# Shaping a nanobody against a DUF3791 domain-containing protein

The nanobody covers a mostly helical surface of its target, a bacterial DUF3791 domain-containing protein, where tyrosines and a methionine lie among charged side chains. All structures here are modelled, and every judgment about binding comes from a computed assessment of the interface rather than from experiment.

Target sequence: MSESTQIIYMQTRLVRLMSEETGASIAAVATQFKEQGVFHYIKRMWDLFHIEGDQAVLEDIRQYLKSKGV

Starting nanobody: QVQLQESGGGLVQAGGSLRLSCAASGSVRFITVAGWYRQAPGKQRELLASISAAGGKLYADSVKDRFTISRDNAKNTVYLQINSLKPEDTAVYYCNSDAVLSGSSTGDYWGQGTQVTVSS

Modelled complex:
Amino acid sequence: MSESTQIIYMQTRLVRLMSEETGASIAAVATQFKEQGVFHYIKRMWDLFHIEGDQAVLEDIRQYLKSKGV
Amino acid sequence: QVQLQESGGGLVQAGGSLRLSCAASGSVRFITVAGWYRQAPGKQRELLASISAAGGKLYADSVKDRFTISRDNAKNTVYLQINSLKPEDTAVYYCNSDAVLSGSSTGDYWGQGTQVTVSS
């Protein structure tokens, strides 16, 4: 499986996990991720994120969003 | 606007150590993700270390035993501790950040670089 496909799978999985934890719809989370640059952030940090567990990556994304004032 | 400034470079003997600093200024409240790079004359810029928003760290294999990245959020500063220096570590060292200003979600911000010269 290509690296770009693996990144897309992680991006998709994290949208679902965030939706489950916050109660926001999938569409609302995906919109937030796009508007705040979370999808790009996942790509940039892929070398770290792919060896971490999903909950560690999700916490990193929460800190990232907090730093942007969300 | 974001400005990054590296410091802490200089001339050092082989086996020595330096601590490089990258300070963010302007309207930046926080460095979200940062990386350290270096470039020697005639070579491509290479990534050495990255630190994530939550403090996760990634190192290039060539330096992972000798270099340590860290961040002090209160000072808006990222550090690179470079130990056991060798002449081949001679380069200009740059910091890079995806720091956000006024709603920008992307952007590469670079400092001017700090020279590290390792003598035998």

Residues are numbered sequentially along each chain, not by an antibody scheme. At the outset, binder Val33 in CDR1 rests against target Tyr41, Arg44 and Met45. Binder Ser52 in CDR2 hydrogen-bonds to target Asp60, and binder Asn96 in CDR3 to target Arg44. Each mutant is made from the current lead, the best nanobody so far.

## The surface around target Tyr64 and Asp60

The first mutant is F30A/A53I/T106V. Binder Phe30 grazes target Ser67, and Thr106 has no stable partner. Binder Ala53 lies against target Gln63 and Tyr64, with a backbone hydrogen bond to Tyr41. The mutant ranks higher and becomes the current lead. Ile53 keeps alanine's contacts, while Val106 and binder Arg29 reach target Lys68, although binder Ala54 loses its hydrogen bond to target Asp60. Added nonpolar packing may explain the gain, but no single replacement can be credited.

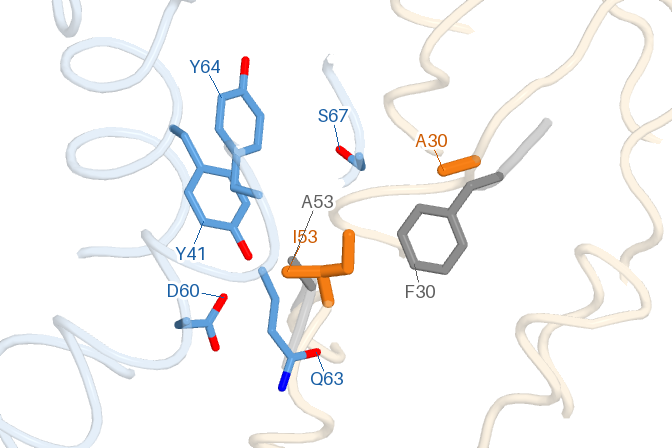
A53I and F30A near target Tyr41, Gln63, Tyr64 and Ser67, with old side chains gray, new ones orange and target residues blue. Dashes in these pictures mark polar contacts in a single prediction; a bond that most other predictions lack is treated as absent in the text.

S52L/I53Y/L58G alters Ile53 along with Ser52, which meets target Met45 and Asp60, and Leu58, which meets target Asp47. It ranks far lower. No reliable binding arrangement emerges; plausibly, two bulkier side chains crowd CDR2 while the serine's hydrogen bond is sacrificed.

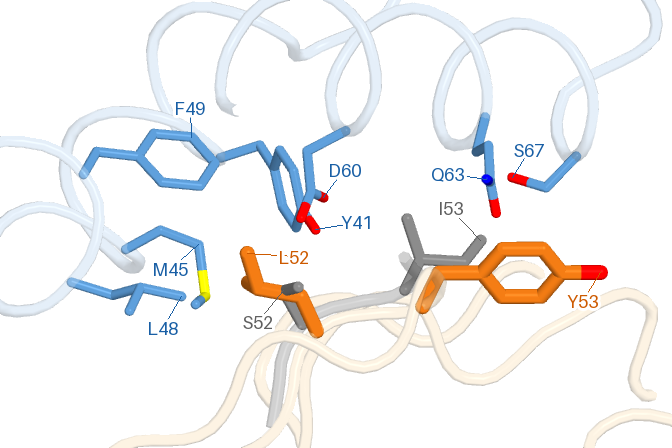
S52L and I53Y laid onto the lead's pose, near target Tyr41, Met45 and Asp60.

In G56R/S104G, the original Gly56 skims target Leu48 and Glu52, and Ser104 hydrogen-bonds with target Lys68. The pair is predicted to be tolerated, leaving the lead unchanged. Arg56 lies against target Leu48 and Ala56, while Gly104 keeps only the bond made by its backbone. A small gain may offset a small loss.

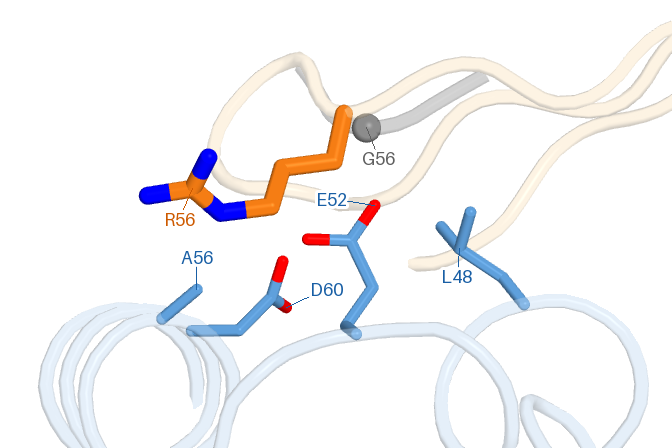
G56R beside target Leu48, Glu52, Ala56 and Asp60.

## The edges at target Lys68 and Asp47

S97T/V106E replaces Ser97, in faint contact with target Arg44, and Val106, which leans on target Lys68. The ranking is about the same, and the lead stays. Thr97 has no stable contact, while Glu106 forms a salt bridge with target Lys68 and a hydrogen bond to Tyr64. Binder Ile53 loses its backbone bond, which, together with the cost of desolvating a charge, may cancel the benefit.

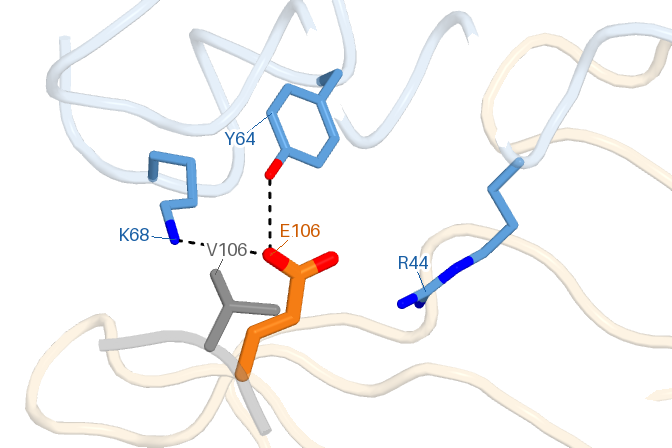
V106E with target Arg44, Tyr64 and Lys68.

I51T/V106R changes the same valine and binder Ile51, which only brushes target Met45. This mutant is far inferior by the score. Arg106 touches target His40 but sits near the positive Lys68, and binder Ser104 loses its bonds to that lysine. Charge repulsion is a likely cause, though Thr51 may also weaken the support beneath CDR2.

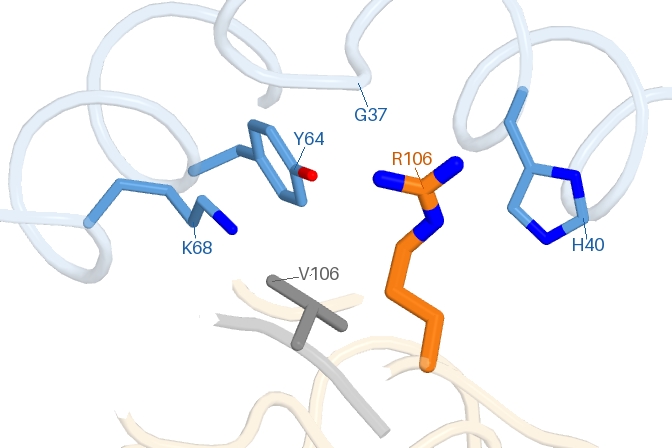
V106R with target His40, Tyr64 and Lys68.

R29G/T32E removes Arg29, hydrogen-bonded to the backbone of target Lys68, and Thr32, which now rests on target Tyr64. It is computed to be strongly unfavorable. Glu32 gains a salt bridge to Lys68, yet binder positions 29, 104 and 106 all lose hold of that residue. A new charge pair apparently cannot replace this network.

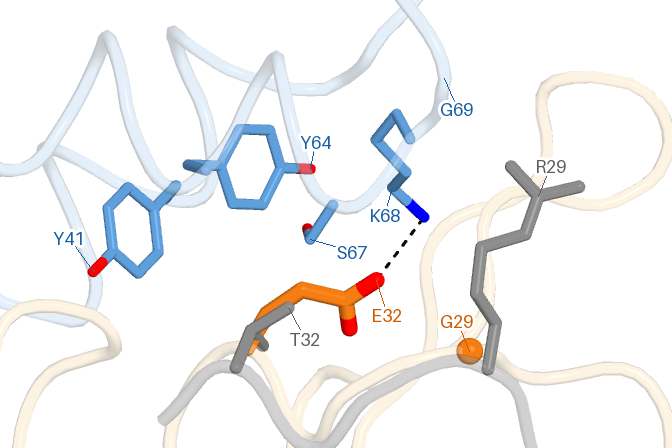
T32E and R29G near target Tyr64, Ser67 and Lys68.

L58W/V106E exchanges the binder residues lying against target Asp47 and Lys68. It ranks about level with the lead and is not carried forward. Trp58 covers target Asp47 and Leu48, and Glu106 again bonds to target Tyr64 and Lys68. Both positions seem to allow alternatives without rewarding the extra contacts.

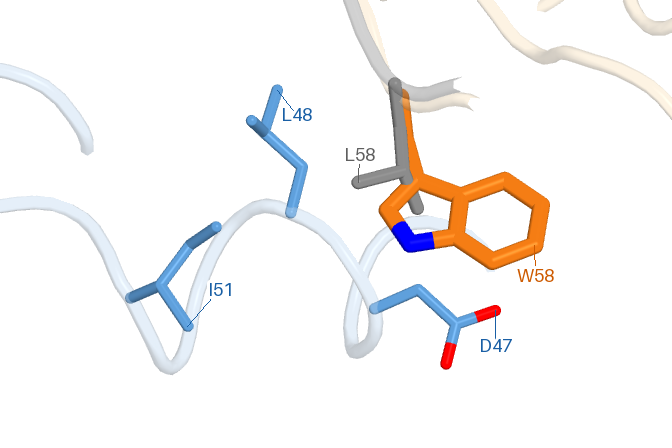
L58W beside target Asp47, Leu48 and Ile51.

## The center, from target Arg44 to Asp60

I53V/N96W shortens Ile53, which sits against target Gln63 and Tyr64, and replaces Asn96, the hydrogen-bond partner of target Arg44. The mutant underperforms badly in silico. Val53 preserves isoleucine's contacts, whereas Trp96 touches Arg44 without the hydrogen bond, and binder Val33 loses contact with that arginine. Suspicion falls on the bulky tryptophan, although it is not tested alone.

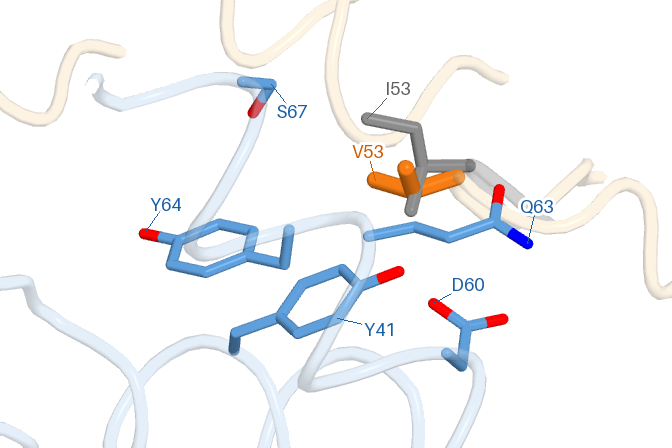
I53V with target Tyr41, Gln63 and Tyr64.

V33A trims the side chain facing target Tyr41, Arg44 and Met45. This single replacement is predicted to be advantageous and enters the current lead. Ala33 keeps the same partners, and binder Ser104 gives up a hydrogen bond, so the contacts do not explain the gain. Perhaps a methyl group fits this spot with less strain.

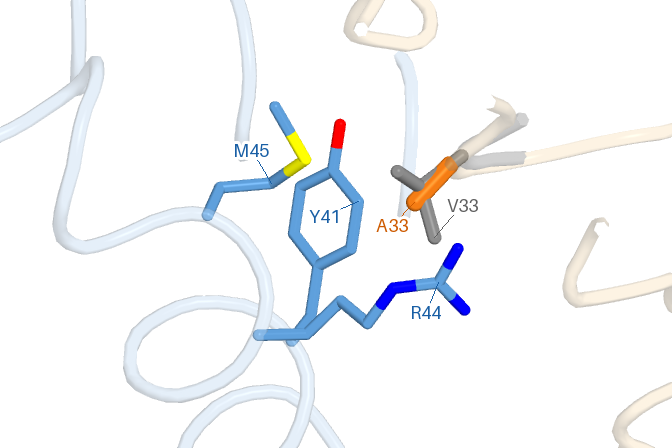
V33A facing target Tyr41, Arg44 and Met45.

S52K lengthens the residue that touches target Met45 and hydrogen-bonds to Asp60. It ranks far lower. Lys52 nevertheless forms salt bridges with target Glu52 and Asp60 and reaches Leu48 and Phe49. Burying a long, charged side chain where serine fits probably costs more than those contacts return.

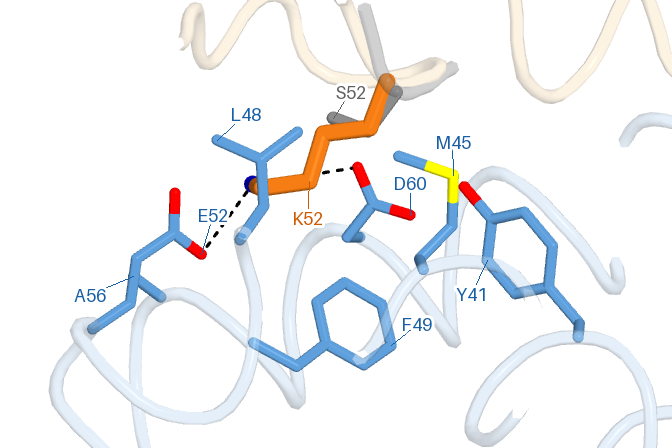
S52K among target Met45, Leu48, Phe49, Glu52 and Asp60.

A33W/A34R/S52F enlarges Ala33 and Ser52, which both contact target Met45, and Ala34, which grazes target Arg44. The combination is predicted to be severely damaging. The nanobody can no longer be placed with confidence, consistent with a shortage of room at the center.

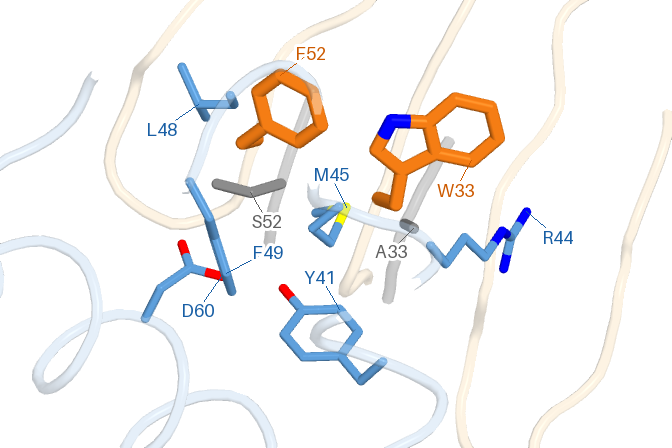
S52F and A33W near target Tyr41, Arg44, Met45 and Asp60.

I53R/D98G replaces Ile53, against target Gln63 and Tyr64, and Asp98, which in this lead forms a salt bridge with target Arg44. By the score it is greatly inferior. The modelled complex is too uncertain to interpret, but losing the salt bridge or putting a charge at a packing position could each be responsible.

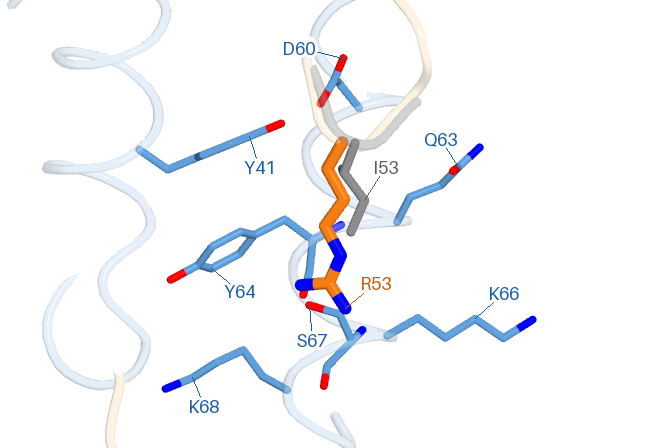
I53R laid onto the lead's pose, near target Tyr41, Gln63 and Tyr64.

## The flanks near target Lys68, Arg44 and Leu48

In S104L/D108N, the outgoing Ser104 bonds through its backbone to target Lys68, and Asp108 has no lasting contact. The mutant outperforms the current lead in silico and takes its place. Leu104 keeps the backbone bond and also lies against Lys68, Asn108 brushes target Arg44, and binder Arg29 shifts its bond to the backbone of target Ser67. Leucine may suit the lysine's hydrocarbon stem, though removing the charge at 108 could also contribute.

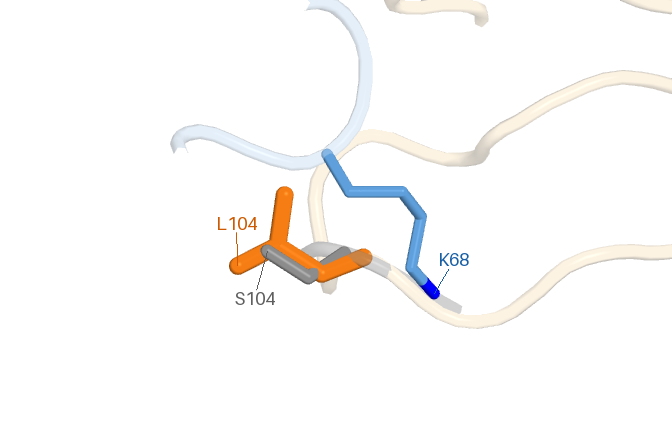
S104L beside target Lys68.

I51V/K57L/D98Y changes binder Ile51 and Lys57, which skim target Met45 and Leu48 respectively, and Asp98, paired with target Arg44. It is computed to be highly unfavorable, and no dependable complex results. Both mutants lacking Asp98 thus fare poorly, suggesting that its salt bridge matters, although each carries other replacements.

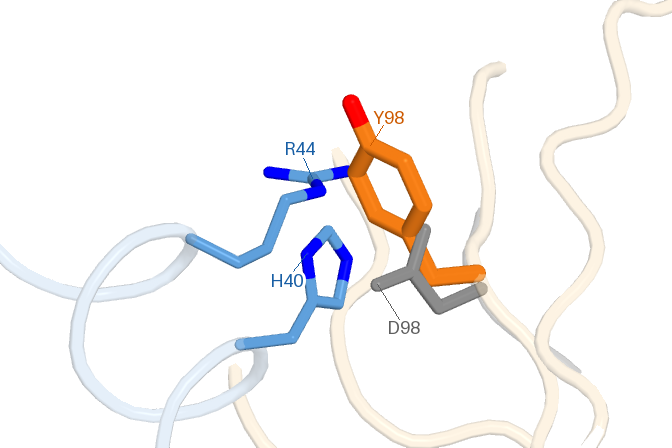
D98Y laid onto the lead's pose, near target His40 and Arg44.

T32K/G35A/N108L involves Thr32, against target Tyr41 and Tyr64; Gly35, with no stable partner; and Asn108, at the fringe of target Arg44. The mutant ranks much lower. Lys32 trades the tyrosines for target Ser67, and binder Arg29, Ser52 and Leu104 each lose a contact. A long side chain at 32 may disturb the fit, or Ala35 may alter the nanobody's internal packing.

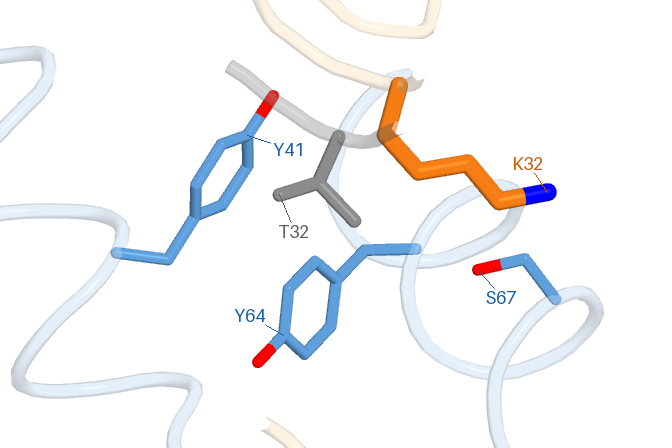
T32K with target Tyr41, Tyr64 and Ser67.

G56N adds a side chain where glycine lightly contacts target Leu48 and Glu52. The predicted effect is neutral, and the lead is retained. Asn56 settles against both residues and hydrogen-bonds to target Asp60, but binder Ser52 parts from target Met45, possibly an even trade.

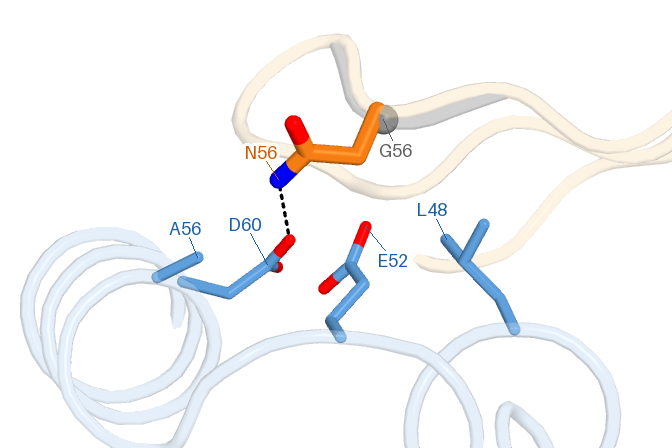
G56N beside target Leu48, Glu52 and Asp60.

## The interface as a whole

The best design carries F30A/V33A/A53I/S104L/T106V/D108N. It ranks far higher than the starting nanobody, and its interface is predicted with confidence.

Final nanobody: QVQLQESGGGLVQAGGSLRLSCAASGSVRAITAAGWYRQAPGKQRELLASISIAGGKLYADSVKDRFTISRDNAKNTVYLQINSLKPEDTAVYYCNSDAVLSGLSVGNYWGQGTQVTVSS

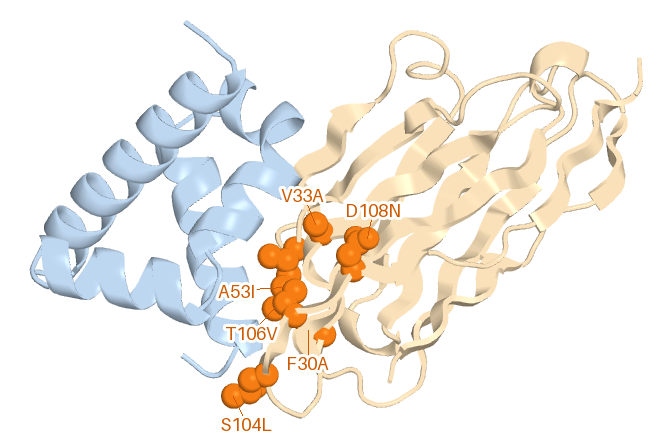
The final complex, with the target pale blue, the binder pale orange and side chains that differ from the start as orange spheres.

At the center, the predictions favor small binder residues: alanine at 33 against target Tyr41, Arg44 and Met45, and serine at 52 beside target Asp60. Around them they favor a compact Thr32 and an aliphatic Ile53 by the target's tyrosines, with polar Asn96 and acidic Asp98 holding target Arg44. Target Lys68 is best met by the binder's nonpolar Val100, Leu104 and Val106, while Arg29 bonds to the neighboring target backbone. Binder positions 56 and 58 appear more permissive, and 106 also accepts glutamate.

The predictions disfavor bulk at binder positions 33, 52 and 96, long charged residues at 32, positive charge at 53 or 106, and removal of Arg29 or Asp98, although most of these lessons rest on combined replacements. Against this surface, an added salt bridge is expected to count for less than a close, uncrowded fit.